# Fitting a nanobody to gamma-butyrobetaine dioxygenase

How does a binder grip a surface where greasy side chains, charges and exposed backbone lie side by side? That is the problem at this site on bacterial gamma-butyrobetaine dioxygenase, built mostly from strands. Covering nonpolar atoms releases water, which is favorable, but burying a polar group is costly unless it finds a partner.

Target sequence: MITPSGTESPVRPSAIKKIGAAEIQILWSDGHLSTYRASYLRRHCRCALCVDELTGRPRLVPETIPEDLTILSVELVGQYALHFQWSDGHSTGIYPFAQLRALCPCEHCANALREDRSKGPRDAAARE

Starting nanobody: EVQLVESGGGLVQAGGSLRLSCVASGITDSSPAMAWYRQPPGNERDWVATILDEVPVYADSVKGRFTVSRDNAKNTLYLQMNSLEPEDTATYYCWDYGYKIWGQGTLVTVSS

Predicted structure:
Amino acid sequence: MITPSGTESPVRPSAIKKIGAAEIQILWSDGHLSTYRASYLRRHCRCALCVDELTGRPRLVPETIPEDLTILSVELVGQYALHFQWSDGHSTGIYPFAQLRALCPCEHCANALREDRSKGPRDAAARE
Amino acid sequence: EVQLVESGGGLVQAGGSLRLSCVASGITDSSPAMAWYRQPPGNERDWVATILDEVPVYADSVKGRFTVSRDNAKNTLYLQMNSLEPEDTATYYCWDYGYKIWGQGTLVTVSS
Repeated sequence: MITPSGTESPVRPSAIKKIGAAEIQILWSDGHLSTYRASYLRRHCRCALCVDELTGRPRLVPETIPEDLTILSVELVGQYALHFQWSDGHSTGIYPFAQLRALCPCEHCANALREDRSKGPRDAAARE
Repeated sequence: EVQLVESGGGLVQAGGSLRLSCVASGITDSSPAMAWYRQPPGNERDWVATILDEVPVYADSVKGRFTVSRDNAKNTLYLQMNSLEPEDTATYYCWDYGYKIWGQGTLVTVSS
């Protein structure tokens, strides 16, 4: 039997909130709270202009993405993804919820590789 | 200095209700995101509920029985706990995502 977390209950956004022009915050159905900078998400765009589909190698040059990139709009795509319009004119990227959840930059999600639980809750929703 | 202070804990019979409060002091505006956690005796701290602005999310074990809400004018987060079960016995903590601070906790004991 597969573990309950990823297989039994796919995460979905319960709330999505822009924080100013350059950040987006997502409260996930598993209680996790993720905050993403626009430039961070843009650098992880997986559309055909940004990633070679055959090799998986980046076509995107991350250094060209400005740190002050802004989100012009965000829209739901069906019930599975978000679509962003970026201030650099790029608008071909669709971000499935599973991809967004996996991209969470918080210390807890990064600590999945390091096991640091020295302070705060064990659930990533309380650590940001 | 920013502090969170929980209150409203106590001893209650199974099936009963309690309302917890978490008052934030040392600030003028509450953070948009806050949460409740609980630590059962001898166990790790478990997530209970999170609220972002007015949108709540609940752990499956409390869904339908607990309600998180906030009063921004009072810088206060609430947890209404109904249909309490002995398994809800724990120290309840509030968490502020913006300031990354915990409250001191309030003990809830549910007797059968």

Numbering runs sequentially along each chain and follows no antibody convention. All structures and binding outcomes here are computed predictions, not measurements.

At the start, the binder's second recognition loop, CDR2, lays T50, L52, V55 and V57 against the target's strands, while its D53 forms a salt bridge with target K17. In CDR3, Y97 touches target L33 and A125. In the framework, W47 rests on target D30 and G31, and E44 pairs with target R122. Each candidate mutates the baseline, meaning the best binder so far, and is compared with it.

## Candidate 1: L52P and W95F

Binder L52, in CDR2, lies against target K17 and L27, while W95, in CDR3, has no steady contact. Is the combination of proline and phenylalanine an upgrade?

Result: No, a predicted downgrade. No reliable pose emerges. Proline may sacrifice leucine's packing and constrain the loop, but the two mutations cannot be judged separately.

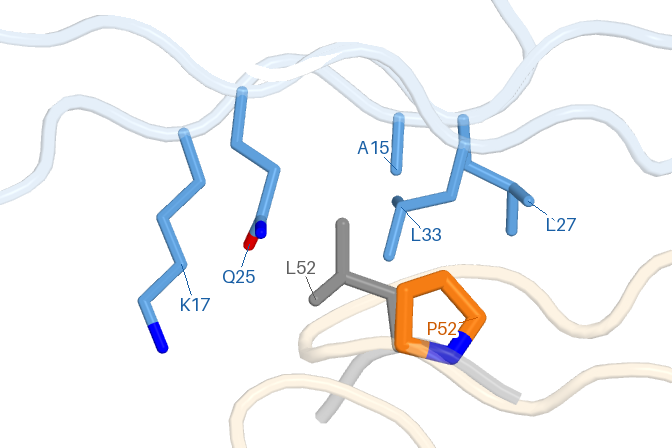
L52P laid onto the earlier pose, with the old side chain gray, the new one orange, and target residues including K17 and L27 blue. Only one of the repeated predictions is pictured each time, with dashes for its possible hydrogen bonds; the text goes by what most predictions agree on, which may be fewer bonds.

## Candidate 2: W95V

Here binder W95, which lacks a steady partner, shrinks to valine. Does that make a better, worse or equivalent binder?

Result: A better binder, by prediction, and the new baseline. V95 only grazes target A125, too little contact to explain the gain.

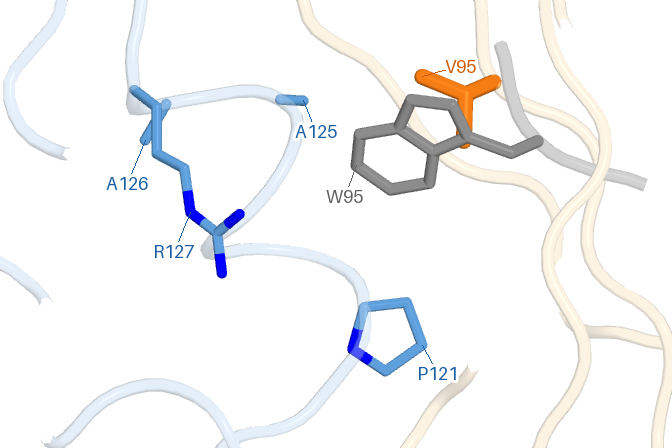
W95V beside target P121, A125, A126 and R127.

## Candidate 3: P56V

Binder P56 sits in CDR2 with no lasting target contact. Can you order the valine version without worrying about losing binding?

Result: Yes, binding is expected to improve, and P56V is kept. Valine makes no steady contact either, but binder T50 gains a hydrogen bond to the backbone of target G31. Removing proline's ring may let the neighboring residues settle differently.

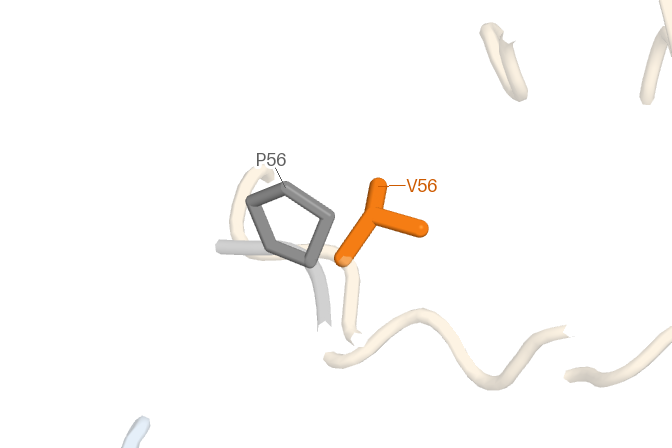
P56V, with no target residue close enough to be drawn.

## Candidate 4: L52R and Y97W

Binder L52 now touches target A15, K17, Q25 and L27, and binder Y97 touches target L33. Is introducing arginine and tryptophan neutral for binding?

Result: No, it is predicted to be highly detrimental. The binder has no dependable placement. Arginine may be repelled by target K17, though the bulkier tryptophan could also contribute.

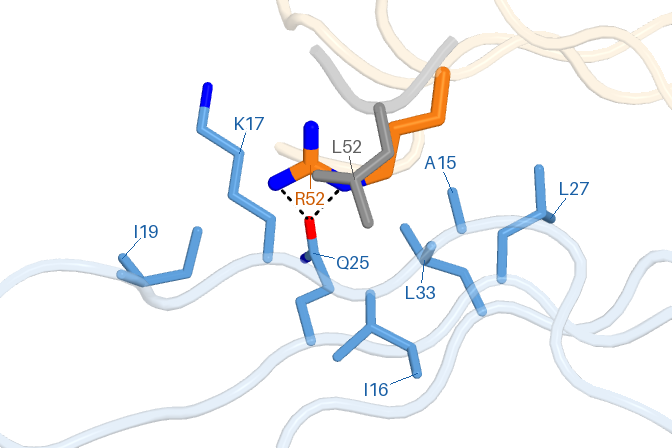
L52R among target A15, K17, Q25 and L27.

## Candidate 5: T50S and V95W

In CDR2, T50 touches target L27 and hydrogen-bonds to target G31, while binder V95 now has no steady contact. Does serine at 50, with tryptophan restored at 95, disrupt association?

Result: No, predicted association is promoted, and both mutations enter the baseline. S50 keeps the backbone bond but leaves target L27, and W95 has no steady partner. Serine may fit more easily without threonine's methyl group, although this pair alone cannot assign the credit.

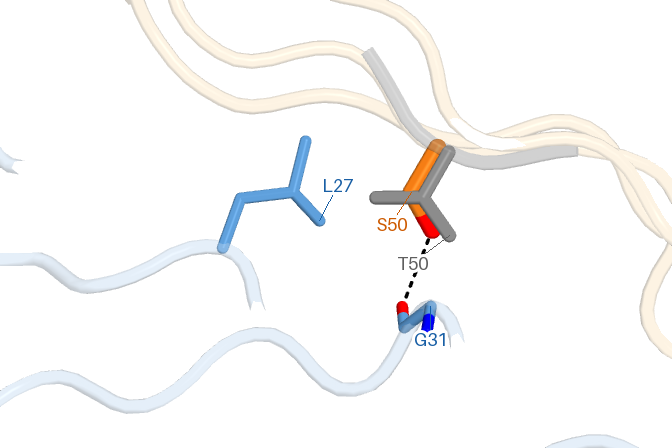
T50S beside target L27 and G31.

## Candidate 6: V55M

Binder V55, in CDR2, rests on target S14 and A15. Is there any binding benefit from methionine?

Result: None, it is a large predicted liability. The pose becomes uncertain. Valine lies against two small residues, so a longer side chain may simply lack room.

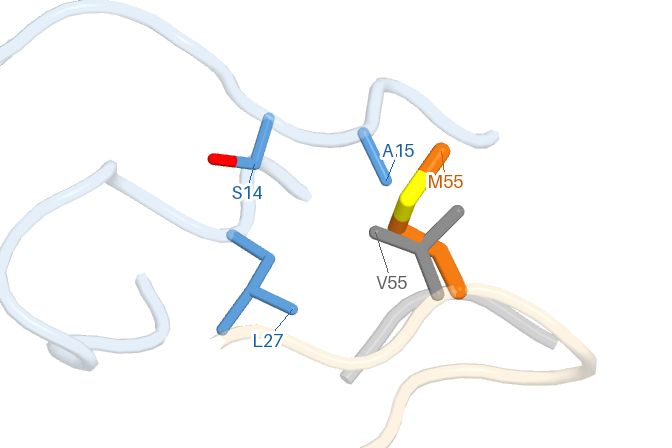
V55M near target S14, A15 and L27.

## Candidate 7: L52H

Binder L52 bridges target A15, K17, Q25 and L27. Is histidine an upgrade?

Result: No, a steep predicted downgrade, with no trustworthy pose. A flat, polar ring probably cannot reproduce the fit of leucine's branched hydrocarbon.

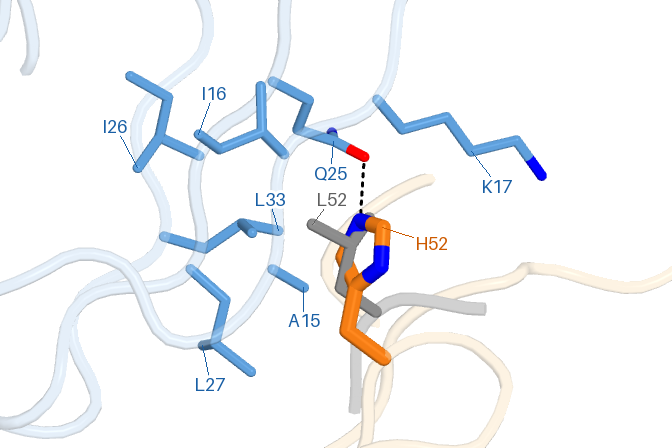
L52H among target A15, K17, Q25 and L27.

## Candidate 8: V57F

Binder V57, in CDR2, meets target L27 and G31. How would you rate phenylalanine: better, worse or equivalent?

Result: A far worse binder, as modelled. F57 touches target A15 and L27, and the binder adopts a different pose. The ring seems too large for the original arrangement.

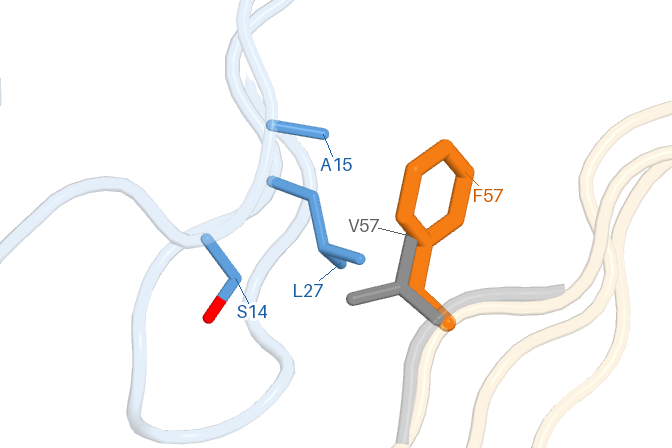
V57F near target S14, A15 and L27, with the old binder laid onto the new pose.

## Candidate 9: L52E

The target residues around binder L52 include positively charged K17 and nonpolar A15 and L27. Can you order glutamate here without risking binding?

Result: No, predicted binding drops sharply. No convincing pose is found. Burying a carboxylate against nonpolar groups likely costs more than any attraction to the lysine repays.

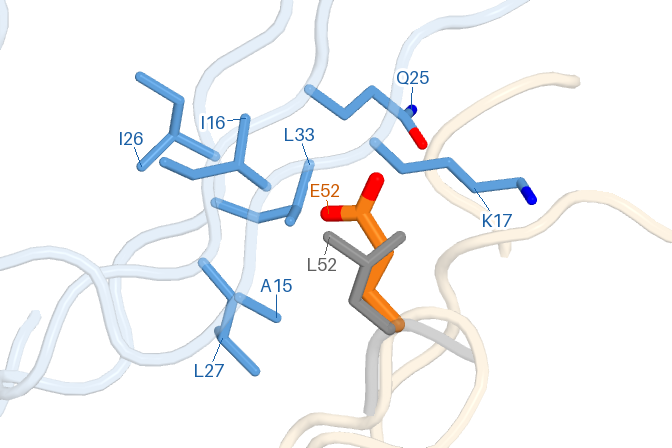
L52E laid onto the earlier pose, near target A15, K17 and L27.

## Candidate 10: A33Y

The binder's A33, in CDR1, touches the target's L33. Is tyrosine a neutral change?

Result: No, it is computed to be very detrimental. The binder's placement is unresolved. A large ring where a methyl group sits could hold the two surfaces apart.

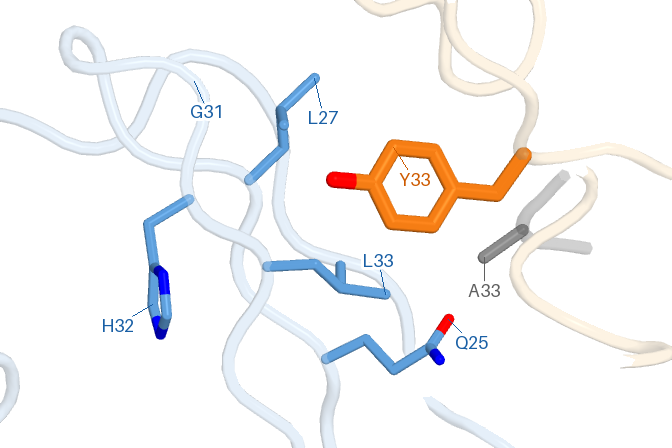
A33Y near target Q25, L27, G31, H32 and L33.

## Candidate 11: L52M

Methionine offers an unbranched hydrophobic chain where binder L52 meets target A15, K17, Q25 and L27. Does it disrupt association?

Result: Yes, modelled association is severely disrupted. M52 keeps the other partners but loses target K17, and the pose shifts. New contacts form, including a hydrogen bond from binder Y97 to the target G31 backbone, but binder P32, V55 and V57 lose target K17, S14 and G31, respectively. Leucine's shape appears to matter along with its greasiness.

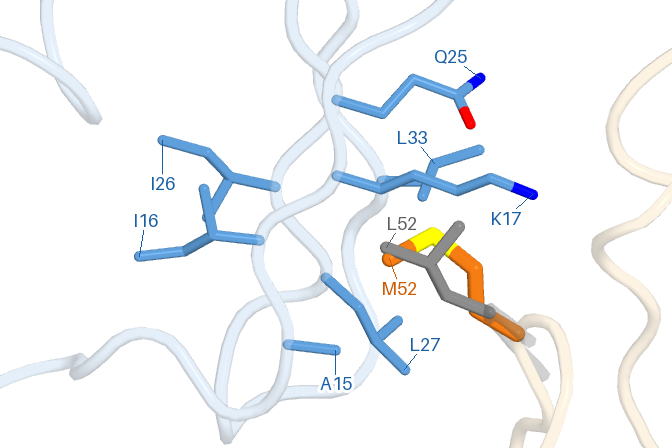
L52M among target A15, K17, Q25 and L27.

## Candidate 12: A33T

Threonine adds a hydroxyl and a methyl group where binder A33 meets target L33. Does it bring any binding benefit?

Result: None, the prediction makes it a major liability. With no reliable pose to inspect, crowding or an unpaired hydroxyl can only be suspected.

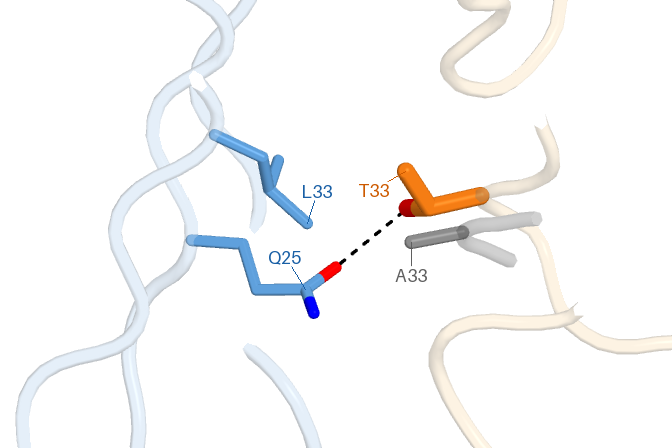
A33T beside target Q25 and L33.

## Candidate 13: A33V

Valine resembles threonine in shape but is wholly nonpolar. Is it an upgrade over binder A33 against target L33?

Result: No, a computed downgrade. V33 still touches target L33, but the pose shifts. Despite some new contacts, binder S50 loses its hydrogen bond to target G31, and binder P32 and L52 lose target K17 and Q25, respectively. Even modest extra bulk seems to displace the neighbors.

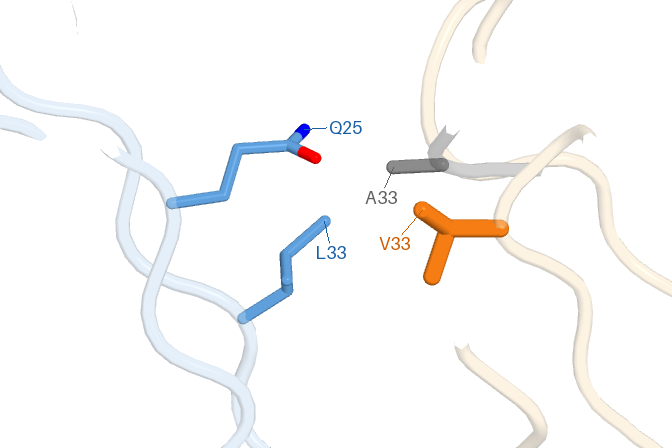
A33V beside target Q25 and L33.

## Candidate 14: I51L

Binder I51, in CDR2, just brushes target L27. Is its isomer leucine better, worse or equivalent?

Result: Worse, by prediction. L51 makes the same faint contact, yet the pose shifts. The contacts do not explain the loss, though isoleucine may help support the loop.

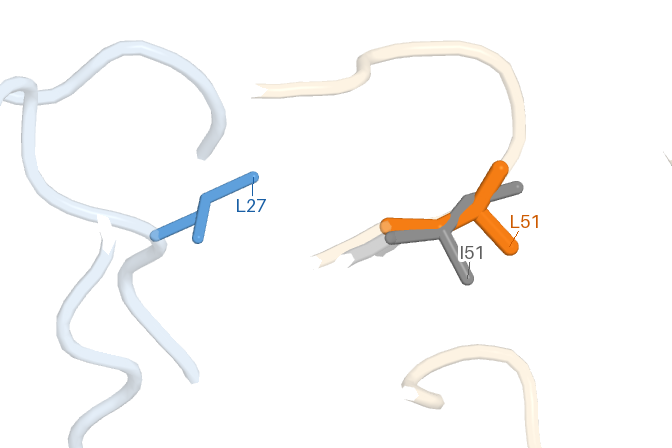
I51L beside target L27.

## Candidate 15: Y97L

In CDR3, Y97 leans on target L33. Can you order leucine in its place without fear of losing binding?

Result: Yes, binding is predicted to improve, and Y97L joins the baseline. L97 reaches target Q25 and T35 as well as L33. Binder S50 also gains target L33, and binder L52 gains target I26. The smaller side chain probably lets the surfaces fit more closely.

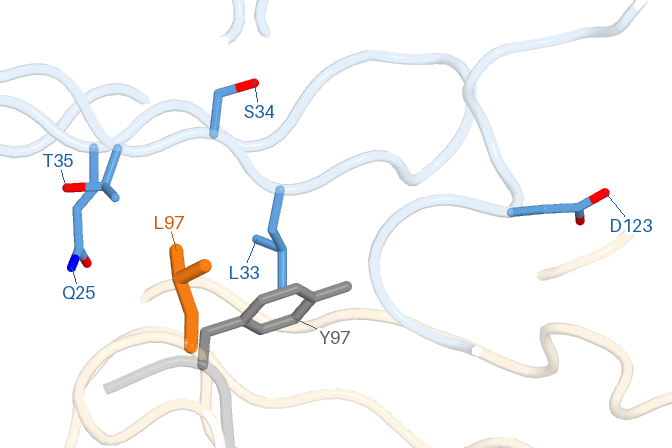
Y97L near target Q25, L33 and T35.

## Candidate 16: L52A

Binder L52 now spans target A15, I16, K17, I26 and L27. Is trimming it to alanine neutral?

Result: No, it is strongly detrimental to predicted binding. No clear pose remains. A lone methyl group presumably cannot fill the space that leucine covers across these strands.

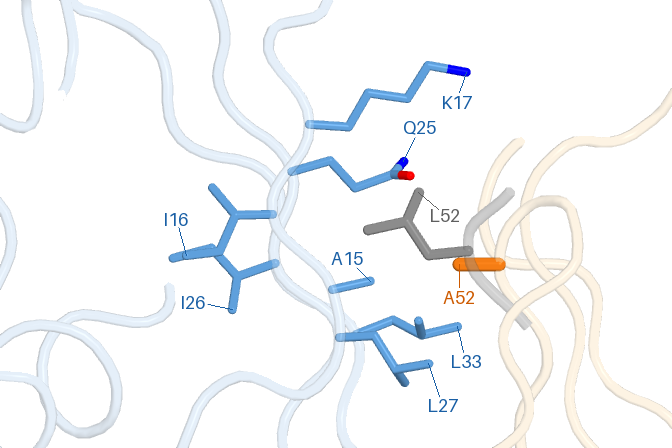
L52A among target A15, I16, K17, I26 and L27.

## Candidate 17: S50T

Binder S50 hydrogen-bonds to the target G31 backbone and touches target L33. Does returning to threonine disrupt association?

Result: Yes, predicted association is disrupted, so serine stays. T50 keeps the bond but now presses on target L27 and G31. The pose shifts: binder V57 gains target S29, while binder P32, A33 and L52 lose target K17, L33 and A15, respectively. This comparison isolates the extra methyl group, which appears to nudge the binder out of place.

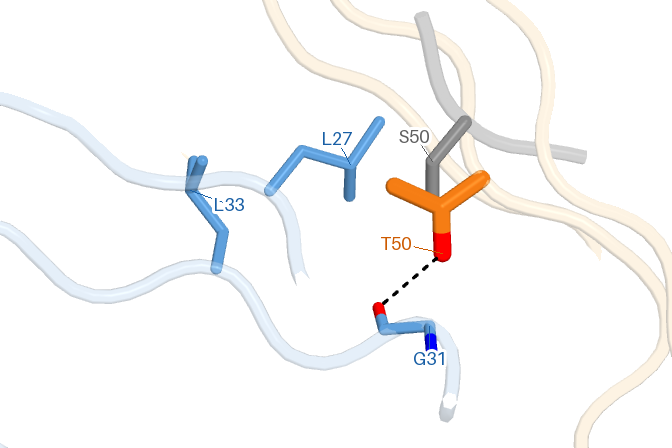
S50T beside target L27, G31 and L33.

## What this target wants from a binder

The best design overall is candidate 15, predicted to bind far better than the start. It carries T50S, P56V and Y97L, with position 95 back at its original tryptophan.

Final nanobody: EVQLVESGGGLVQAGGSLRLSCVASGITDSSPAMAWYRQPPGNERDWVASILDEVVVYADSVKGRFTVSRDNAKNTLYLQMNSLEPEDTATYYCWDLGYKIWGQGTLVTVSS

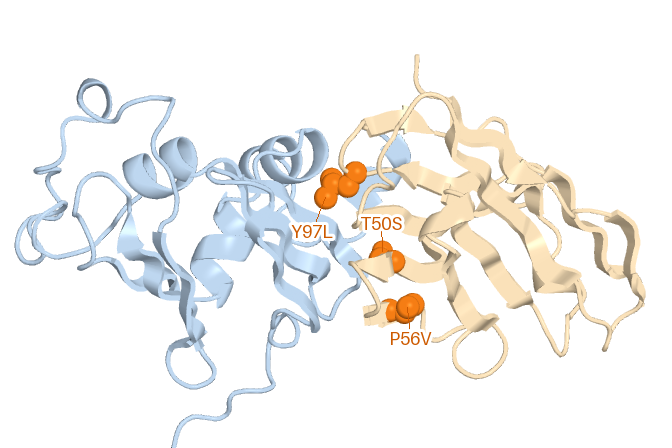
The final complex, with the target pale blue, the binder pale orange, and side chains that differ from the start as orange spheres.

The predictions favor compact side chains fitted closely to the target's strands. Binder position 52 calls for leucine, lying across target A15, I16, K17, I26 and L27. Around it they favor alanine at 33, valines at 55 and 57, and leucine at 97 against target Q25, L33 and T35. Serine at binder 50 supplies a hydrogen bond to the target G31 backbone with little bulk. Isoleucine at 51 and valine at 56 are also preferred, perhaps for their effect on loop shape.

The confidently modelled final interface includes further contacts whose individual value is untested. Binder P32 and D53 meet target K17, the latter through a salt bridge, and binder W47 covers target D30 and G31. Binder Y37, R45, W95 and W102 gather around the target's helical A125 and A126.

The predictions argue against enlarging binder positions 33, 50, 55 or 57, and against changing the charge, polarity or shape of L52. On this surface, they favor a hydrophobic side chain only when it also fits.